The target is the IMPACT family protein of Aggregatibacter actinomycetemcomitans.

Target sequence: MAYLHYAVCCDYAQINELQTLCEQYAILNQAQGFQVDITLRLAIRPDKLARFQQALTERSVGQLVLNEIKN

Starting minibinder sequence: SNEADIRGIDPRTVKRIIEKLIRMLKREGLEEEVEIFVRSVEKADSPEAVLGYFLLARPEIGDEIMEELDEEERDVLRRLIRYYKRRLEQNFQ

Backbone model:
Amino acid sequence: MAYLHYAVCCDYAQINELQTLCEQYAILNQAQGFQVDITLRLAIRPDKLARFQQALTERSVGQLVLNEIKN
Amino acid sequence: SNEADIRGIDPRTVKRIIEKLIRMLKREGLEEEVEIFVRSVEKADSPEAVLGYFLLARPEIGDEIMEELDEEERDVLRRLIRYYKRRLEQNFQ
């Protein structure tokens, strides 16, 4: 299956809910970086992207943004 | 079960661990870490999650704070770290 690849940056207050949403939408967490903030590389099924993006925006009040990774 | 790892954790114990961690970070001059951790705890619905994820990100800090905790606090902190580590790993490919 072809996955779309995104990065998202969040803080330690946001990571727990982000992980909950990832579980809900069967998002694959392929890498994480822990620095000042947390960066995740997510693999998202194309048929899940729109709903996941909408849920992410609503739950984070627009604070969490998906950034496409084009290789 | 995952919930068994954190069942019965006393929030007062979590608060004491957080306070000890903040004091340790300040004592060691880790200003950026203090700012990040304190802001995150203040924003969060679940301060114990912030504690778990922060120490997963900085295991060297976790090793250090363990030396300053009593037996109950160490048990609680180990359980929190284990729980949140498993959550992080559940979706890993």

Every structure and binding outcome described here is computed rather than measured.

## Variant 1: Arg58Phe + Ile65Val

The binder's Arg58, in a loop, and Ile65, in helix 5, make no steady target contact. With Arg58Phe + Ile65Val, the complex is predicted to be more stable, and this variant becomes the current lead. Phe58 grazes target Tyr12 and Gln35, and the binder's tail gains contacts with target Ile27 and Leu28, although binder Tyr53 leaves target Tyr12. A ring may suit this partly aromatic surface, but neither edit is tested alone.

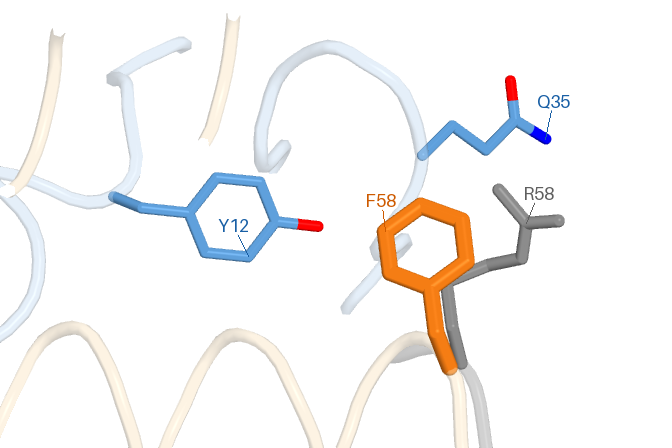
Arg58Phe near target Tyr12 and Gln35, with the old side chain gray, the new one orange and target residues blue. Each close-up shows one of several predicted models, with close polar atoms joined by dashes; the text counts only contacts that most of the models share.

## Variant 2: Glu33Pro

Binder Glu33, in helix 3, has no lasting target contact. Introducing Glu33Pro lowers predicted affinity, and the edit is dropped. Pro33 also makes no contact, while the binder's tail loses contacts with target Ile27 and Asn29. Proline lacks a backbone amide hydrogen and may distort the helix.

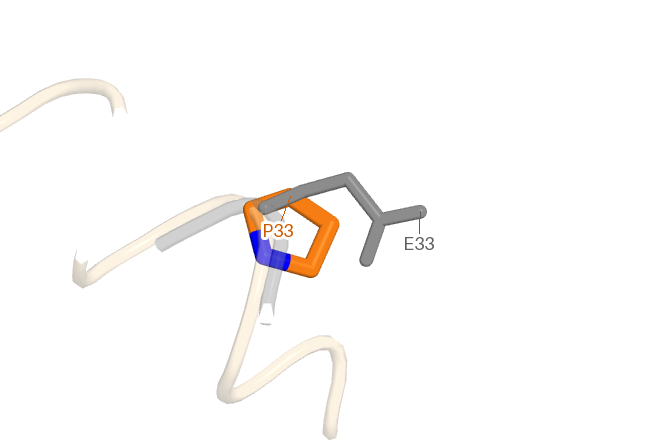
Glu33Pro, with no target residue close enough to draw.

## Variant 3: Ala57Gly + Glu67Arg

Binder Ala57, in helix 4, rests against target Tyr12 and Phe34; Glu67, in helix 5, lies outside the interface. The variant is a stronger predicted binder than the current lead and replaces it. Gly57 only brushes those rings, but binder Phe58 now packs against target Tyr12. Removing the methyl group may let Phe58 settle, though Glu67Arg could also contribute.

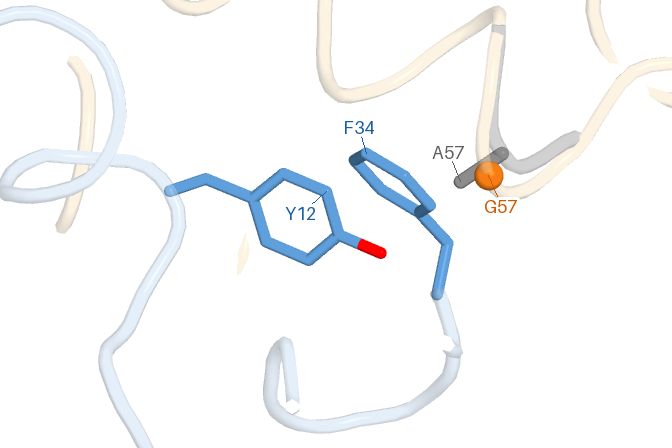
Ala57Gly beside target Tyr12 and Phe34.

## Variant 4: Arg87Lys + Asn91Tyr

Binder Arg87, in helix 6, hydrogen-bonds to target Asn16, Gln19 and Thr20 and forms a salt bridge with Glu23. The binder's loop residue Asn91 pairs backbones with target Asn29. In this variant, the modelled hold is weaker, so neither edit is kept. Tyr91 retains the pairing and reaches target Glu23, but Lys87 keeps only the Asn16 and Thr20 bonds. Lysine may lack the reach of arginine's broad guanidinium group.

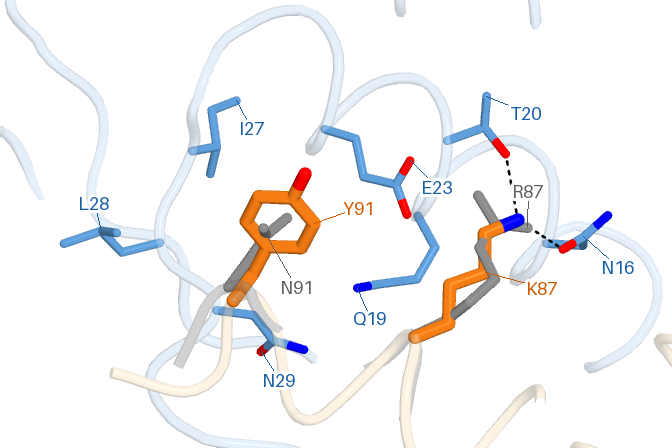
Arg87Lys + Asn91Tyr with target Asn16, Gln19, Thr20, Glu23 and Asn29.

## Variant 5: Ile36Lys + Phe58Tyr

Binder Ile36, in helix 3, contacts target Tyr12 and Val36, and binder Phe58 shares Tyr12. If the binder acquires both edits, the complex is expected to be far less stable, and the current lead stays. Lys36 forms a salt bridge with target Asp37, and Tyr58 hydrogen-bonds to the backbone of target Gln35. Both leave Tyr12, suggesting that polar bonds compensate poorly for the lost packing.

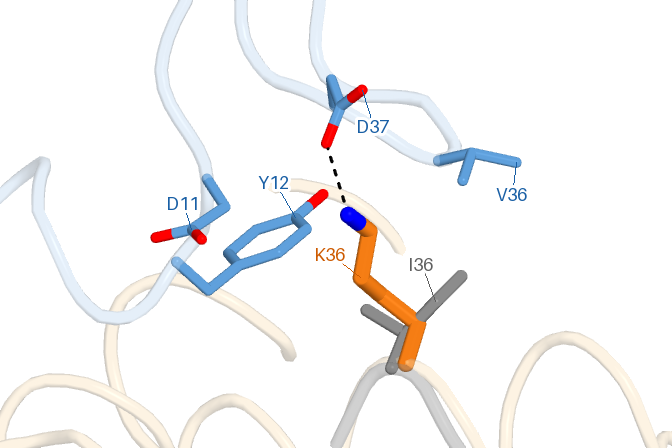
Ile36Lys among target Asp11, Tyr12, Val36 and Asp37.

## Variant 6: Asp10Ser

Asp10 occupies a binder loop without steady target contact. Introducing Asp10Ser leaves predicted affinity about the same, and the edit is not adopted. Ser10 also stays clear of the target, so this charge probably matters little.

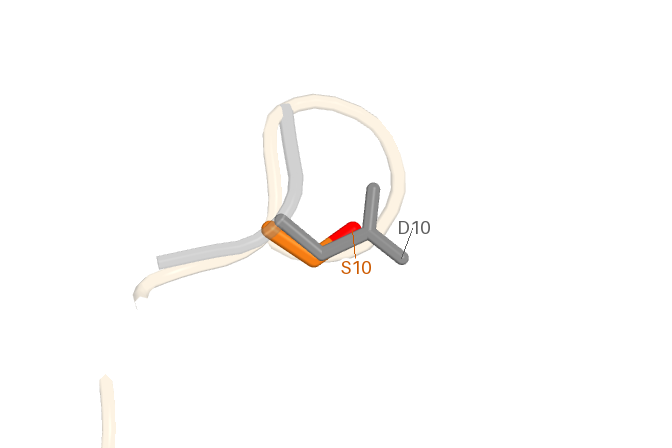
Asp10Ser, with no target residue within drawing range.

## Variant 7: Arg7Leu + Glu19Asp

Neither Arg7, in binder helix 1, nor Glu19, in helix 2, engages the target. The variant is computed to bind more strongly than the current lead, and both edits carry forward. Neither new residue engages it either, so contacts do not explain the gain.

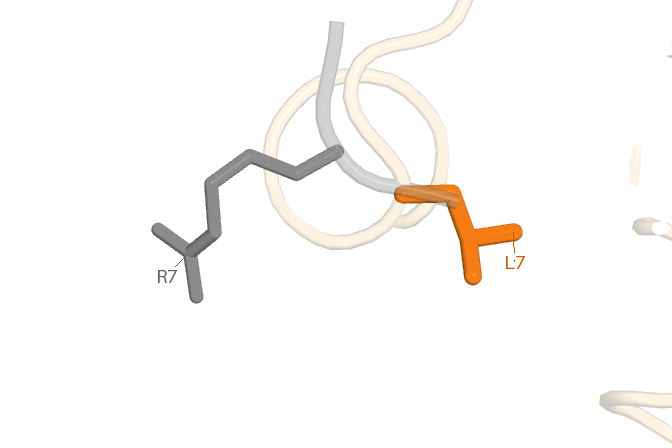
Arg7Leu, with no target residue near enough to show.

## Variant 8: Ser40Asn

Binder Ser40, in helix 3, lies against target Tyr12 and Ala13. In the Ser40Asn variant, the predicted hold is essentially unchanged, and the current lead stands. Asn40 adds hydrogen bonds to both residues' backbones and touches target Asp11. Binder Tyr53, Phe58 and Phe92 each lose packing, which may cancel the benefit.

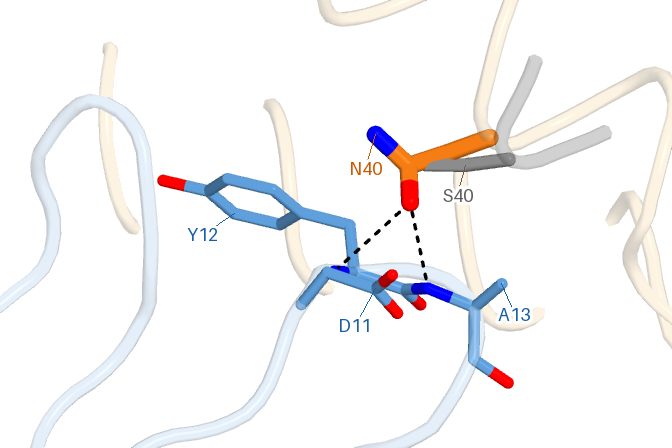
Ser40Asn beside target Asp11, Tyr12 and Ala13.

## Variant 9: Ser40Asn + Asp45Pro

The same Ser40 edit now accompanies one at Asp45, a binder loop residue off the interface. With both, the modelled complex is about as stable as before, and neither is retained. Pro45 skims target Ala13. Asn40 repeats its hydrogen bonds, again perhaps offset by lost packing against target Tyr12 and Phe34.

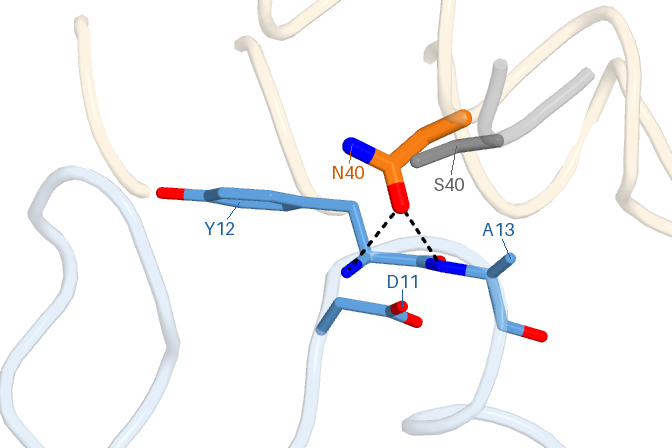
Ser40Asn in the double variant, with target Asp11, Tyr12 and Ala13.

## Variant 10: Tyr53His + Phe92Val

Binder Tyr53, in helix 4, covers target Ile15, Asn16 and Phe34, while Phe92, in the binder's tail, lies along target strand residues Asn29 to Gln32. Introducing both edits lowers computed affinity, and they are discarded. His53 keeps its partners and adds target Tyr12, but Val92 merely grazes target Leu28. Binder Phe54 leaves Tyr12, and binder Asn91 loses its backbone pairing. A loosened tail may be partly responsible.

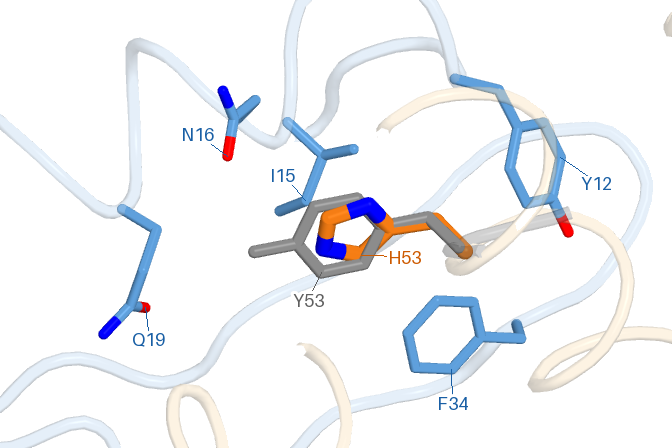
Tyr53His with target Tyr12, Ile15, Asn16, Gln19 and Phe34.

## Variant 11: Tyr53Met + Arg87Asn

Binder Tyr53 and Arg87 both contact the target helix around Asn16. This variant is predicted to be a far weaker binder than the current lead, which remains. Met53 retains only target Ile15, and Asn87 scarcely reaches target Asn16 and Gln19. Losing aromatic packing and the polar network together probably explains the large drop.

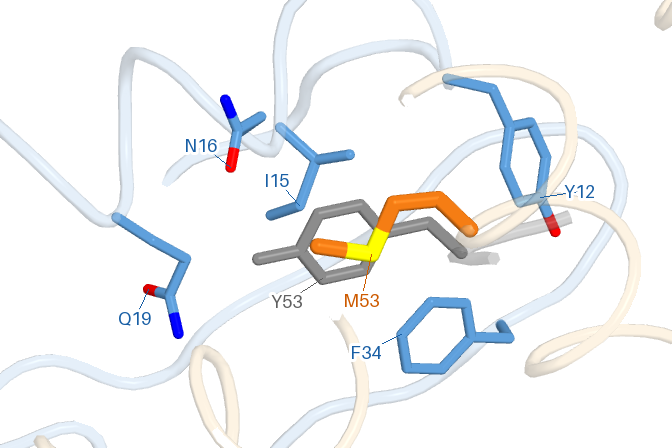
Tyr53Met with target Tyr12, Ile15, Asn16, Gln19 and Phe34.

## Variant 12: Glu3Gly + Arg87Val

Binder Glu3, in helix 1, lightly touches target Asn16, also a partner of binder Arg87. In this variant, the computed hold is weaker, and the edits are set aside. Gly3 makes no contact, and Val87 keeps only packing and a backbone hydrogen bond with target Gln19. Valine's side chain cannot supply arginine's polar bonds, a likely cause.

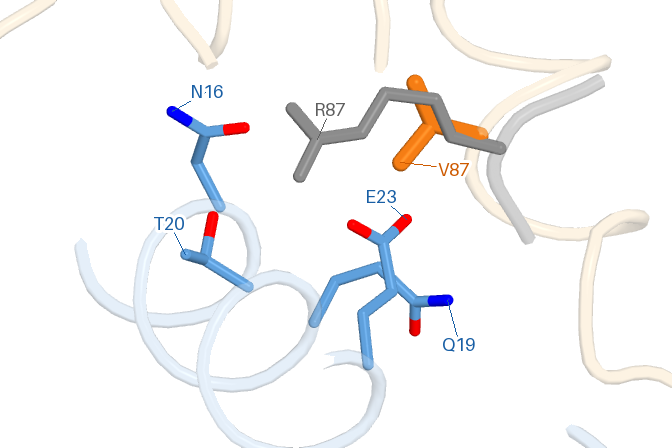
Arg87Val facing target Asn16, Gln19, Thr20 and Glu23.

## Variant 13: Leu88Gln

Binder Leu88, in helix 6, sits against target Phe34. Assuming the binder acquires Leu88Gln, the predicted complex is far less stable, so leucine stays. Gln88 still touches Phe34 and adds a hydrogen bond to target Gln32, while binder Gln90 loses its bond to target Glu23. Burying an amide beside the ring probably costs more than the new bond returns.

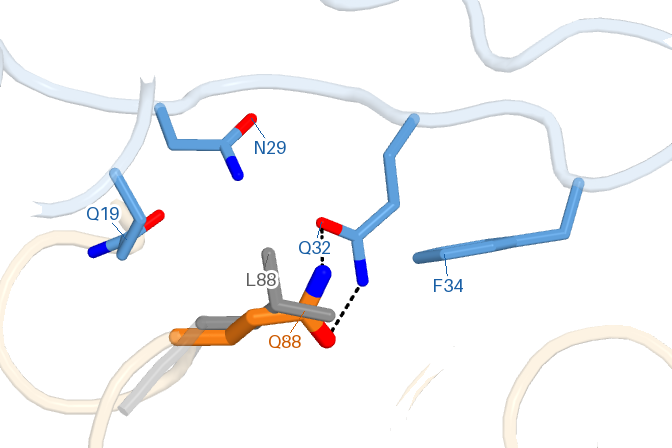
Leu88Gln among target Gln19, Asn29, Gln32 and Phe34.

## Variant 14: Ile36Arg + Gly57Asp

Binder Ile36 packs against target Tyr12 and Val36, and binder Gly57 brushes target Tyr12 and Phe34. Introducing both edits sharply lowers predicted affinity, and they are rejected. The binder cannot be placed reliably, so its new contacts are unknown. Charged groups plausibly disrupt this hydrophobic patch.

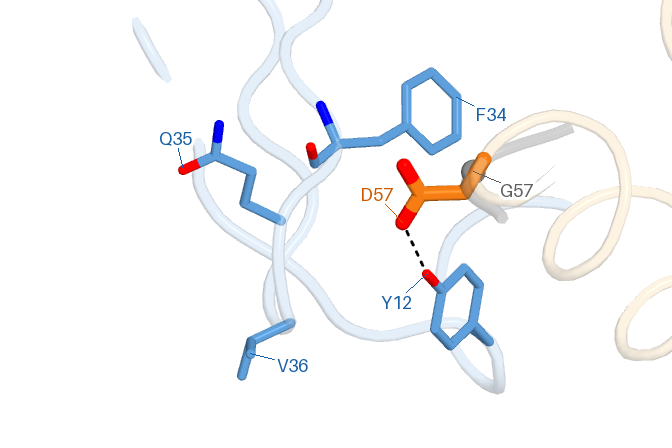
Gly57Asp with target Tyr12, Phe34, Gln35 and Val36.

## Variant 15: Gln90Ile + Phe92Tyr

Binder Gln90, in helix 6, hydrogen-bonds to target Glu23, and binder Phe92 spans target Asn29 to Gln32. The variant is comparable to the current lead in predicted binding and does not replace it. Ile90 loses the bond, and Tyr92 packs only against target Gln30. The lost contacts appear dispensable, unless the edits offset each other.

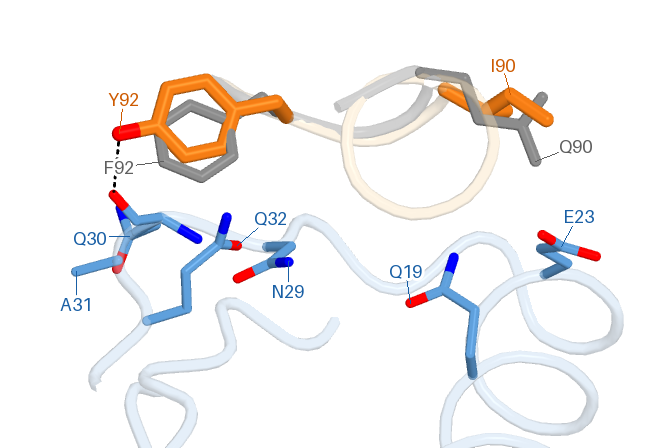
Gln90Ile + Phe92Tyr near target Gln19, Glu23 and Asn29 to Gln32.

## Variant 16: Glu3Leu + Ile61Leu

Binder Glu3 just reaches target Asn16, whereas Ile61, in binder helix 5, has no steady target contact. With these edits, the modelled hold is weaker, and the current lead is kept. Neither leucine contacts the target. Losing a polar group near Asn16 or altering internal packing could matter, but the contacts offer little explanation.

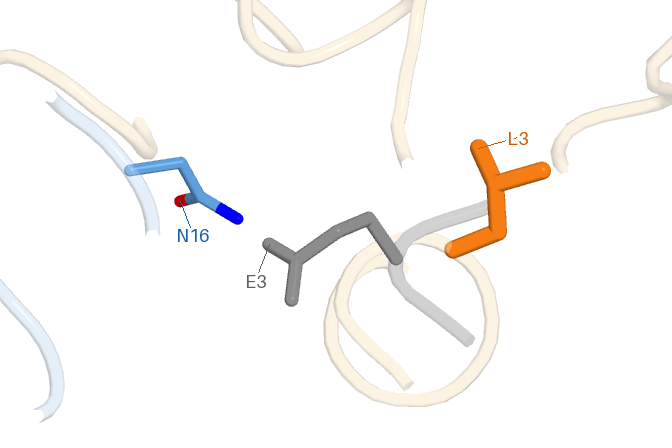
Glu3Leu near target Asn16.

## Variant 17: Ile36Lys

Binder Ile36, which contacts target Tyr12 and Val36, now changes alone. With Ile36Lys, the complex is expected to be far less stable, and the edit is dropped. Lys36 again pairs with target Asp37 and leaves Tyr12, and binder Phe58 leaves that ring too. This edit alone suffices for a large loss, probably by breaking up the hydrophobic cluster.

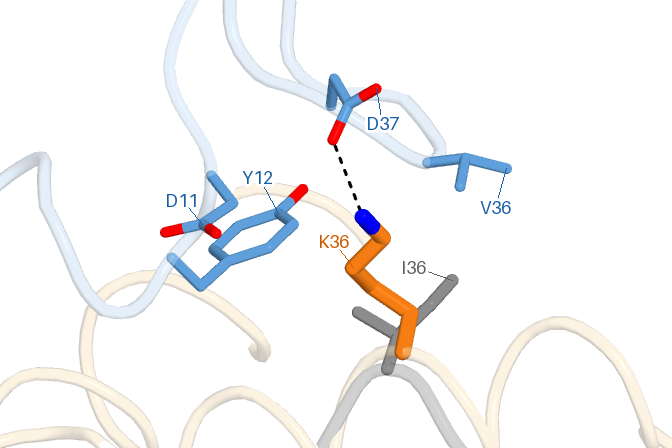
Ile36Lys alone, with target Asp11, Tyr12, Val36 and Asp37.

## Variant 18: Leu56Ile

Binder Leu56, in helix 4, makes no persistent target contact. Introducing Leu56Ile raises predicted affinity, and the variant becomes the current lead. Ile56 makes none either, so contacts leave the gain unexplained; the β-branched side chain may subtly reposition the helix.

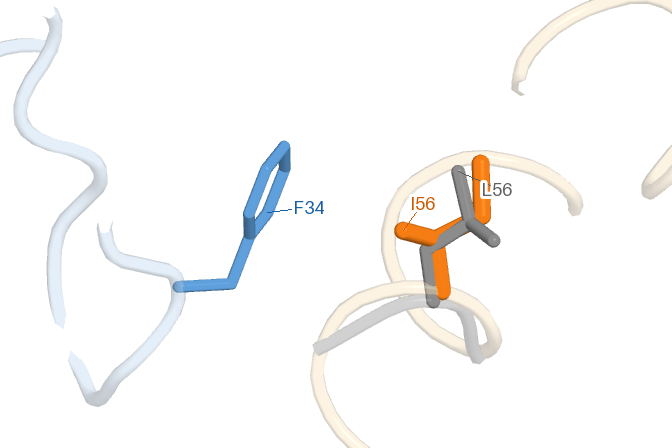
Leu56Ile near target Phe34.

## Final design and target preferences

Variant 18 is the best design overall and is predicted to bind far better than the start. It carries Arg7Leu + Glu19Asp + Leu56Ile + Ala57Gly + Arg58Phe + Ile65Val + Glu67Arg.

Final sequence: SNEADILGIDPRTVKRIIDKLIRMLKREGLEEEVEIFVRSVEKADSPEAVLGYFLIGFPEIGDEVMRELDEEERDVLRRLIRYYKRRLEQNFQ

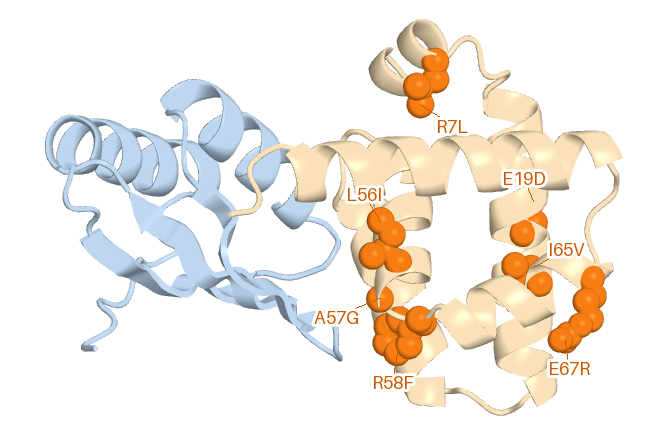
The final complex, with the target pale blue, the binder pale orange and changed side chains as orange spheres.

The predictions favor hydrophobic cover for the target's aromatic rings. Binder Ile36, Val50, Phe54 and Phe58 surround target Tyr12, while binder Tyr53 and Leu88 cover target Phe34, with a small residue at binder position 57 beside both rings. They also favor arginine at binder position 87 for the polar face of the target helix. Along the target strand, they appear to prefer intact backbone pairing through binder Asn91 and an aromatic residue at position 92. Binder Lys43 pairs with target Asp11, although no edit tests it.

The predictions disfavor lysine at binder position 36 and glutamine at 88, even though each adds a polar bond, as well as proline at 33 in helix 3. Extra hydrogen bonds at position 40 bring no net gain. Overall, they favor preserving the packed core while adjusting residues at or beyond the edge of the interface.